# Side-chain swaps in a minibinder for a Rothia AraC effector-binding domain

The starting design is a 69-residue minibinder that lays three strands, their neighbouring loops and part of a helix against its target, an AraC effector-binding domain-containing protein from Rothia.

Target sequence, possibly one domain of the protein: MIGARVEHKDEFFIAGFRETVKQGAGIGELWKKLTAHAEARGVTMPEVHSMGVIVGMNAAGEFDYMAGILVENLETAQALGLNALKVDGGEFAVTTVEGPVPMSTMAGVDHLMGTFLPASGFKPNGPVFEAYGPGDPSADDFQMQVWVPVKAA

Starting binder: EPRPWGPAYVNLPMELEAKKSGRSVWALAVIDLDTGDLVKAYVPTDDPEDAKEILEEVERIVAAMKAAR

Co-folded model of the target and the binder:
Amino acid sequence: MIGARVEHKDEFFIAGFRETVKQGAGIGELWKKLTAHAEARGVTMPEVHSMGVIVGMNAAGEFDYMAGILVENLETAQALGLNALKVDGGEFAVTTVEGPVPMSTMAGVDHLMGTFLPASGFKPNGPVFEAYGPGDPSADDFQMQVWVPVKAA
Amino acid sequence: EPRPWGPAYVNLPMELEAKKSGRSVWALAVIDLDTGDLVKAYVPTDDPEDAKEILEEVERIVAAMKAAR
Repeated sequence: MIGARVEHKDEFFIAGFRETVKQGAGIGELWKKLTAHAEARGVTMPEVHSMGVIVGMNAAGEFDYMAGILVENLETAQALGLNALKVDGGEFAVTTVEGPVPMSTMAGVDHLMGTFLPASGFKPNGPVFEAYGPGDPSADDFQMQVWVPVKAA
Repeated sequence: EPRPWGPAYVNLPMELEAKKSGRSVWALAVIDLDTGDLVKAYVPTDDPEDAKEILEEVERIVAAMKAAR
């Protein structure tokens, strides 16, 4: 809660898999696929920062979801054989939360969207990014951030 | 390591226009993936008429998605 703020972020890249999902198990399977793929290529998944985002909805009302890791550039994603998503730089509302997923994720979203942004002079300008820190997402001390692109209200 | 929370919920962003004002609002719908129900909506705008209109549209969209499942 105290960590909620608006900060500038340079453009960043998410390297991973992007698929249409209907069910929670589809998202879990995507993360398993990503983990196996990246580890086969020398990435130690518990040591990286990873990212989940719903980028949209297709014409059938299905969710366009990406599971990935933060990388320096498109070339790194290509070298890993992963899809790349470039996210434009700009102003982001950010909060840091502690605790097991999904309760920590939900607390972060609720704080940013329900409390911080309404009082901030900013409004959302894009999707919600679930920025996972390293470690075990089931641990009581797991840390993650929620990022939301913003613009002046 | 797999992400075992493979969620019961998704955070669906929607950029919607309040028709009376012409203003755009990025709303967020939290949807139960198993049932298709809207669990919660965030409509971060200062204008209460925009908020009401956008919330009604979020509810309509989510209901249509549920019906199409």

The binder's first strand runs past target Met106, Ile54, Met57 and Phe63. Its second covers target Pro124 to Gly126, Met113 and Val128, while its third meets a target helix at Asp110. All structures here are predictions, and every statement about binding rests on scoring their interfaces, not on measurement. Each variant is built on the best design so far, called the parent sequence.

## E1Q, P2N and W5Y

In the binder's opening loop, Glu1 only grazes the target, Pro2 has no lasting contact, and Trp5 rests on target Val101 and Tyr132. Predicted affinity is about unchanged, and the parent sequence stays. Tyr5 meets target Trp31, Tyr132 and Pro137, suggesting that one aromatic ring can stand in for another here.

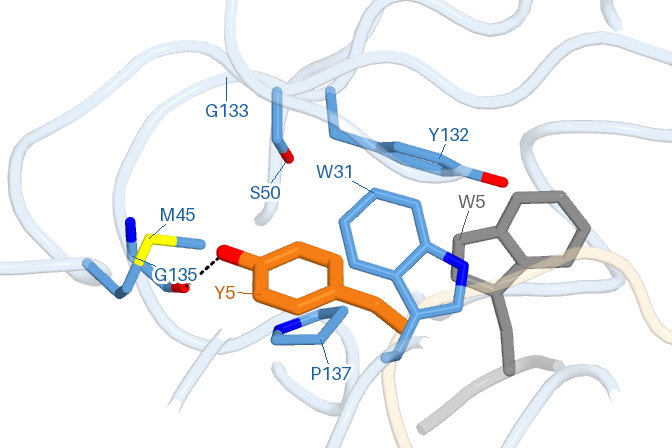
W5Y near target Trp31, Tyr132 and Pro137, with the old binder overlaid on the new pose, the old side chain gray, the new one orange and target residues blue. These views use one predicted model apiece and draw its polar contacts as dashes; the text follows the consensus of the predictions, so the two can differ.

## R3Q, L12P and D34L

Binder Arg3 lies against target Trp31 and Tyr132 and hydrogen-bonds to Ser50. Binder Leu12 covers target Met57 and Phe63, while Asp34 has no steady partner. The variant is predicted to bind worse, and its placement is uncertain. Proline lacks a backbone NH and may disrupt the first strand, though that swap is not isolated.

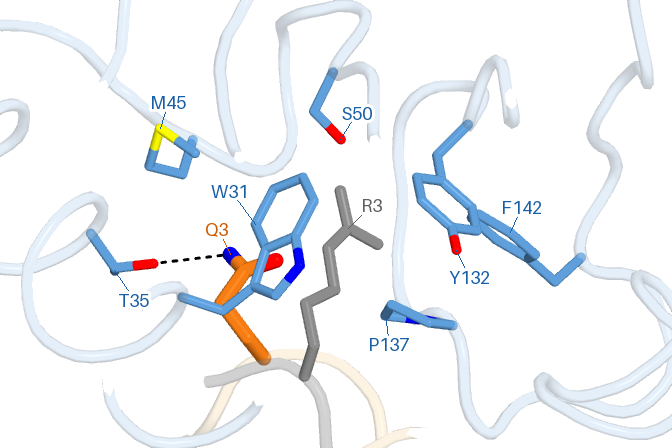
R3Q beside target Trp31, Ser50 and Tyr132.

## L33E and M65E

Binder Leu33 touches target Gln23 and Gly24, and Met65, in the binder's helix, sits against target Met57, Gly61 and Phe63. The modelled interaction gets much weaker. No reliable pose emerges, but putting carboxylates where nonpolar side chains packed probably carries a desolvation cost.

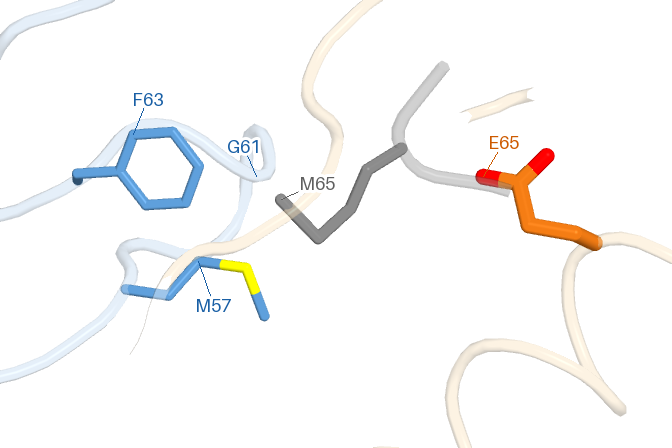
M65E overlaid on the parent's pose, near target Met57, Gly61 and Phe63.

## L12I and M65E

Binder Leu12 and Met65 share the target patch at Met57 and Phe63. The calculation disfavors this pair of swaps and leaves the binding geometry unresolved. A charge facing that greasy patch is again a plausible cause, although isoleucine's different branching may contribute.

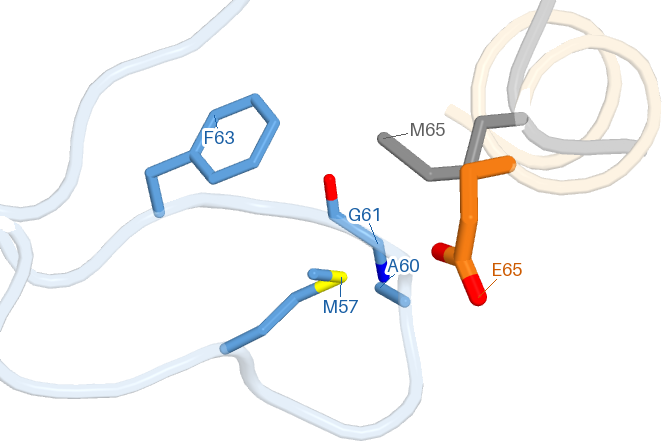
M65E with target Met57, Ala60, Gly61 and Phe63.

## I31W, Y42S and M65L

Binder Ile31, on the second strand, brushes target Phe63, which binder Met65 also contacts. Tyr42, on the third strand, hydrogen-bonds to target Asp110 and lies over Met113 and Gly114. Predicted affinity is far lower, with no dependable pose. Serine cannot cover the surface that a tyrosine ring does, but either other swap could also be costly.

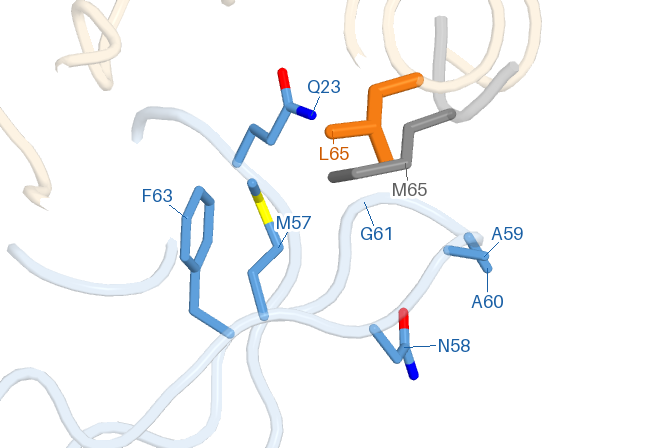
M65L near target Gln23, Met57, Gly61 and Phe63.

## W26K and L33P

Trp26, on the binder's second strand, spans target Pro124, Asn125 and Gly126, and binder Leu33 meets target Gln23 and Gly24. This variant is predicted to bind worse. Its contacts cannot be assigned with confidence. Lysine may be a poor substitute for the broad indole face, and proline may distort the binder's loop.

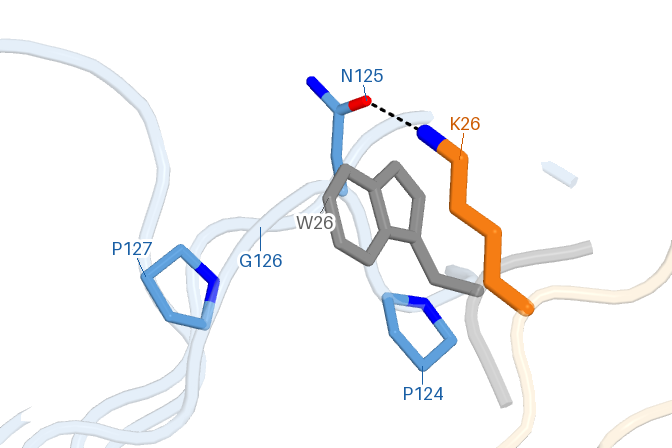
W26K beside the target loop from Pro124 to Pro127.

## R3E, L12P and L33F

These swaps replace the binder residues facing target Trp31 and Tyr132 (Arg3), Met57 and Phe63 (Leu12), and Gln23 and Gly24 (Leu33). The modelled interaction weakens, and no trustworthy arrangement appears. Both variants carrying L12P lose ground, consistent with strand damage, but both also alter binder Arg3.

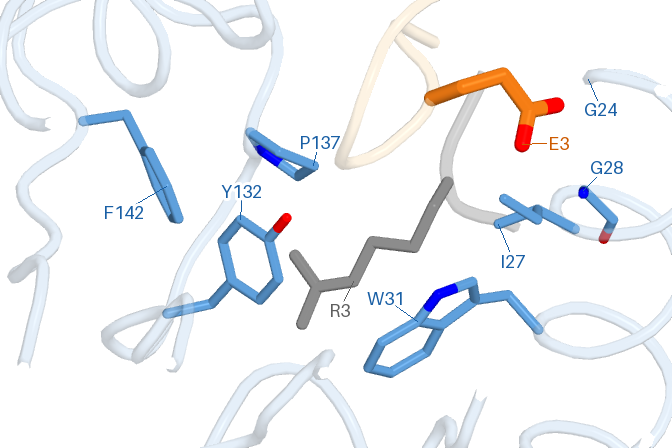
R3E overlaid on the parent's pose, near target Trp31, Tyr132 and Pro137.

## E1N and R3K

Binder Glu1 skims a target region that includes acidic Glu39 and Asp136, while binder Arg3 engages target Trp31, Ser50 and Tyr132. Predicted affinity is much higher, and this variant becomes the parent sequence.

Asn1 only grazes target Met45, and Lys3 lightly touches target Trp31 and Pro137, so local contacts do not explain the gain. Removing a negative charge near acidic residues may help. So may new packing elsewhere, of binder Trp5, Trp26 and Tyr42 on target Ser138, Met113 and Val109, respectively.

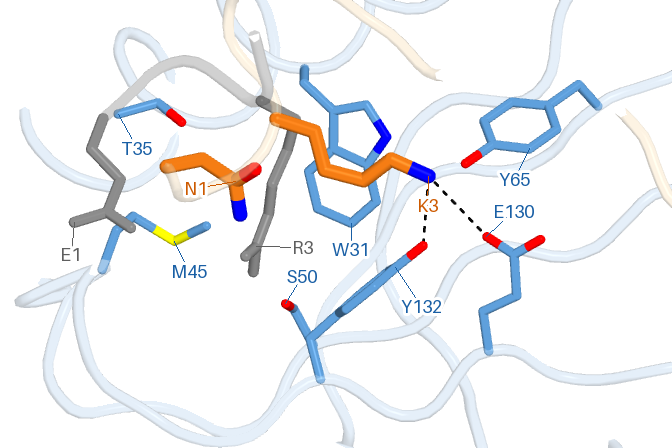
R3K and E1N with target Trp31, Met45, Ser50 and Tyr132.

## Y42K and M65V

Binder Tyr42 now covers target Val109, Asp110, Met113 and Gly114 and keeps its hydrogen bond, while binder Met65 touches target Met57 and Phe63. The calculation strongly disfavors the variant. The binder shifts, Lys42 forms a salt bridge with target Asp110 but misses Val109, and Val65 meets target Met57 and Gly61 without Phe63. The ion pair apparently cannot offset the altered packing.

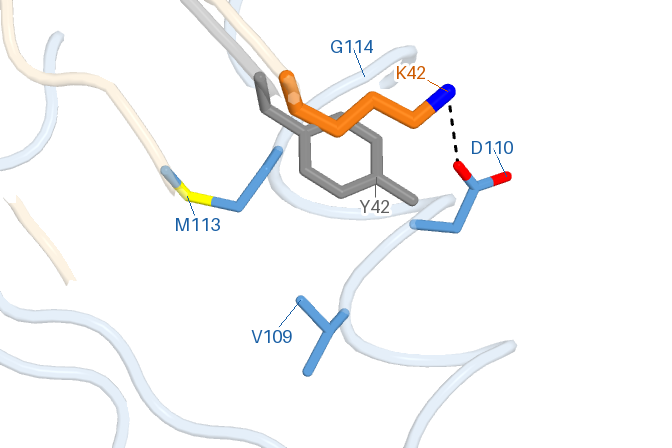
Y42K against target Val109, Asp110, Met113 and Gly114.

## P2V, V39E and Y42F

Binder Pro2 and Val39 lightly touch target Pro137 and Met106, respectively, and binder Tyr42 hydrogen-bonds to target Asp110. The variant is predicted to bind far worse. Phe42 keeps the ring's packing but loses that bond, Val2 reaches target Thr35, and Glu39 finds no steady partner. The missing hydroxyl is a reasonable suspect, as is the new charge on the third strand.

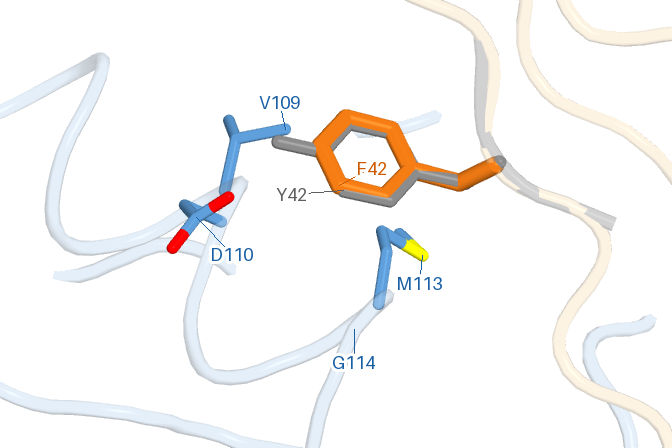
Y42F against target Val109, Asp110, Met113 and Gly114.

## N1I, K3H and I31Y

Binder Asn1 grazes target Met45, Lys3 grazes target Trp31 and Pro137, and Ile31 rests on target Phe63. The modelled interaction gets much stronger, so all three swaps enter the parent sequence.

His3 settles against target Trp31, Tyr31 hydrogen-bonds to target Gln23, and Ile1 has no lasting contact. On the first strand, binder Pro13 gains packing on target Ile54 and Pro127, and binder Met14 on target Met57. Ring-to-ring contact and the new hydrogen bond could both help, but their shares cannot be separated.

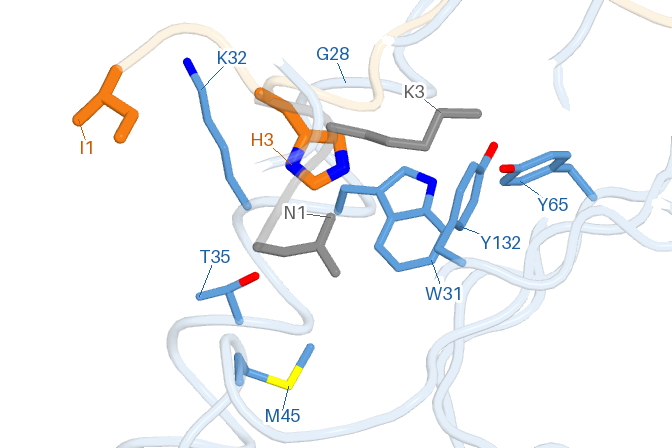
K3H and N1I near target Trp31, Thr35, Met45 and Tyr132.

## V10L and P13M

Binder Val10 and Pro13 both lean on target Ile54, and Pro13 also meets target Pro127. Predicted affinity drops sharply, and the binder has no convincing placement. Longer side chains may crowd a closely fitted stretch of the first strand.

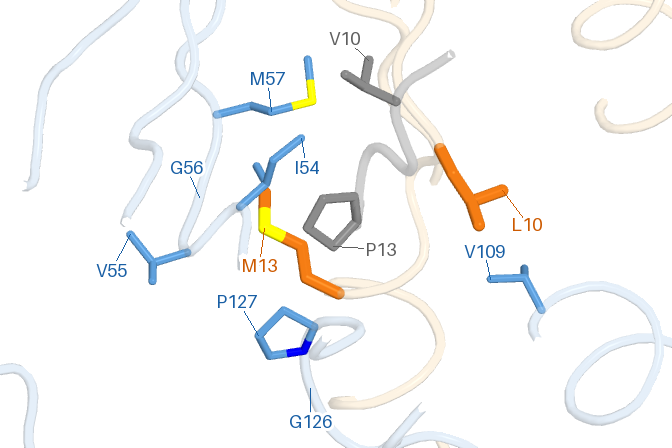
P13M and V10L overlaid on the parent's pose, near target Ile54, Met57 and Pro127.

## I1N and P13M

Binder Ile1 has no steady partner, whereas Pro13 fits against target Ile54 and Pro127. This combination is heavily disfavored by the calculation, again without a reliable pose. The loss recurs with binder Val10 intact, which points toward P13M, though I1N cannot be excluded.

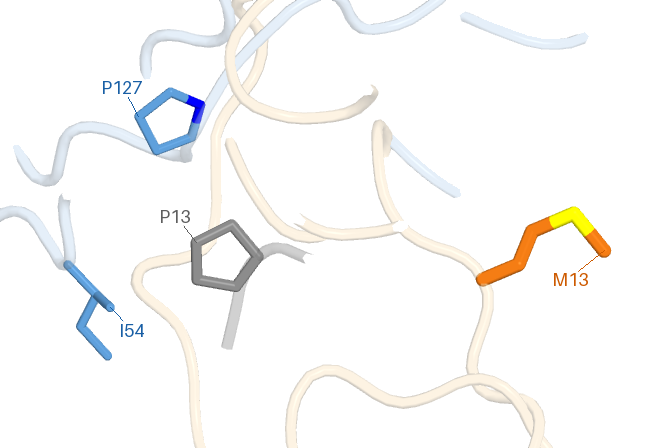
P13M overlaid on the parent's pose, beside target Ile54 and Pro127.

## I1N, H3P and P13M

The same two swaps are joined by one at binder His3, which sits on target Trp31. The variant is predicted to bind much worse than the parent sequence. With its geometry unresolved, disturbed packing at binder positions 3 and 13 is only a possible explanation.

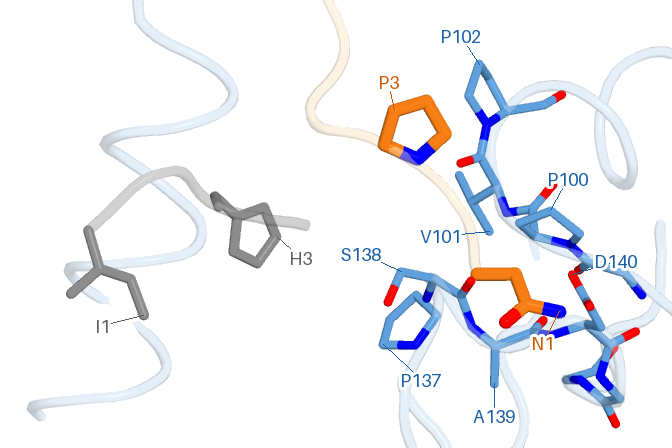
I1N and H3P overlaid on the parent's pose, near target Val101, Pro137 and Phe142.

## I1Q and L28A

Binder Ile1 makes no stable contact, while Leu28, on the second strand, nestles against target Met113 and Val128. The modelled interaction becomes far weaker. Ala28 scarcely reaches target Met113 and loses Val128, and Gln1 skims target Pro46, Gly135 and Pro137. A gap in the hydrophobic packing seems the likelier cause, although both swaps came together.

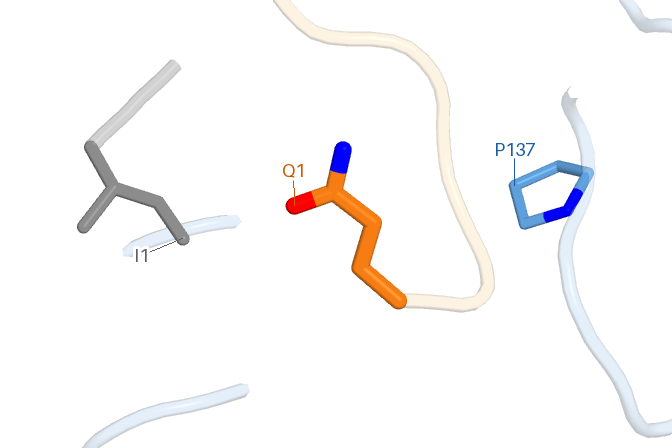
I1Q near target Pro137, with the old binder overlaid on the new pose.

## I1N and H3P

Only the binder's opening loop changes here, at the unpartnered Ile1 and at His3, which contacts target Trp31. Predicted affinity is much lower. The pose shifts, bringing Asn1 onto target Pro46 and Pro137, and Pro3 onto target Val101 and Tyr132. Meanwhile binder Pro7 leaves target Ile27, and binder Pro13 leaves target Ile54 and Pro127. The new terminal contacts seem to come at the expense of more useful ones.

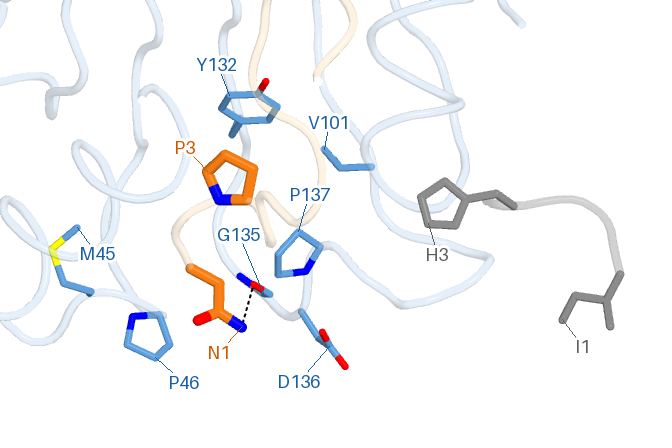
I1N and H3P near target Pro46, Val101, Tyr132 and Pro137, with the old binder overlaid on the new pose.

## The final design and what the target wants

The best design is the N1I, K3H and I31Y variant, which differs from the start by E1I, R3H and I31Y. It is predicted to bind far better than the start, and its interface is modelled with confidence.

Final binder: IPHPWGPAYVNLPMELEAKKSGRSVWALAVYDLDTGDLVKAYVPTDDPEDAKEILEEVERIVAAMKAAR

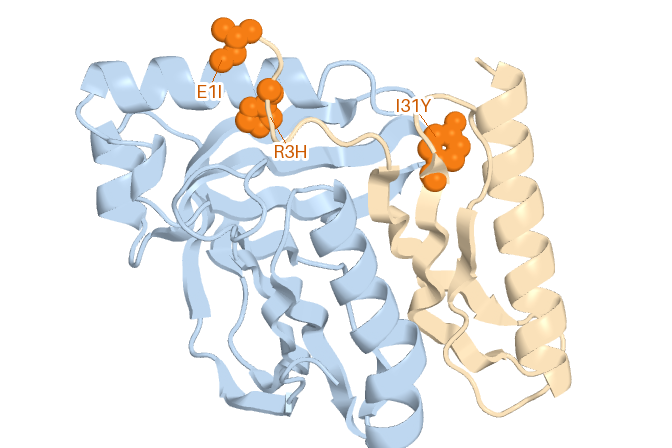
The final complex, with the target pale blue, the binder pale orange and side chains that differ from the start as orange spheres.

Because every variant combines swaps, preferences at single positions remain inferences. The predictions favor a largely nonpolar binder face. Compact Val10 and Pro13 fit target Ile54, Leu12 and Met65 surround target Met57, Trp26 covers the target loop at Pro124, and Leu28 reaches target Met113 and Val128.

They also favor rings with polar groups: binder Tyr42 bonded to target Asp110, Tyr31 bonded to target Gln23, and His3 against target Trp31. Binder Asn11 and Lys40 pair with target Glu130 and Asp110, but neither is varied.

The calculation disfavors variants that put glutamate at binder positions 33, 39 or 65, place proline at 3, 12 or 33, lengthen 10 or 13, shorten 28, or replace Trp26 or Tyr42. In these models, a new salt bridge or extra terminal contacts do not make up for disturbed packing along the strands.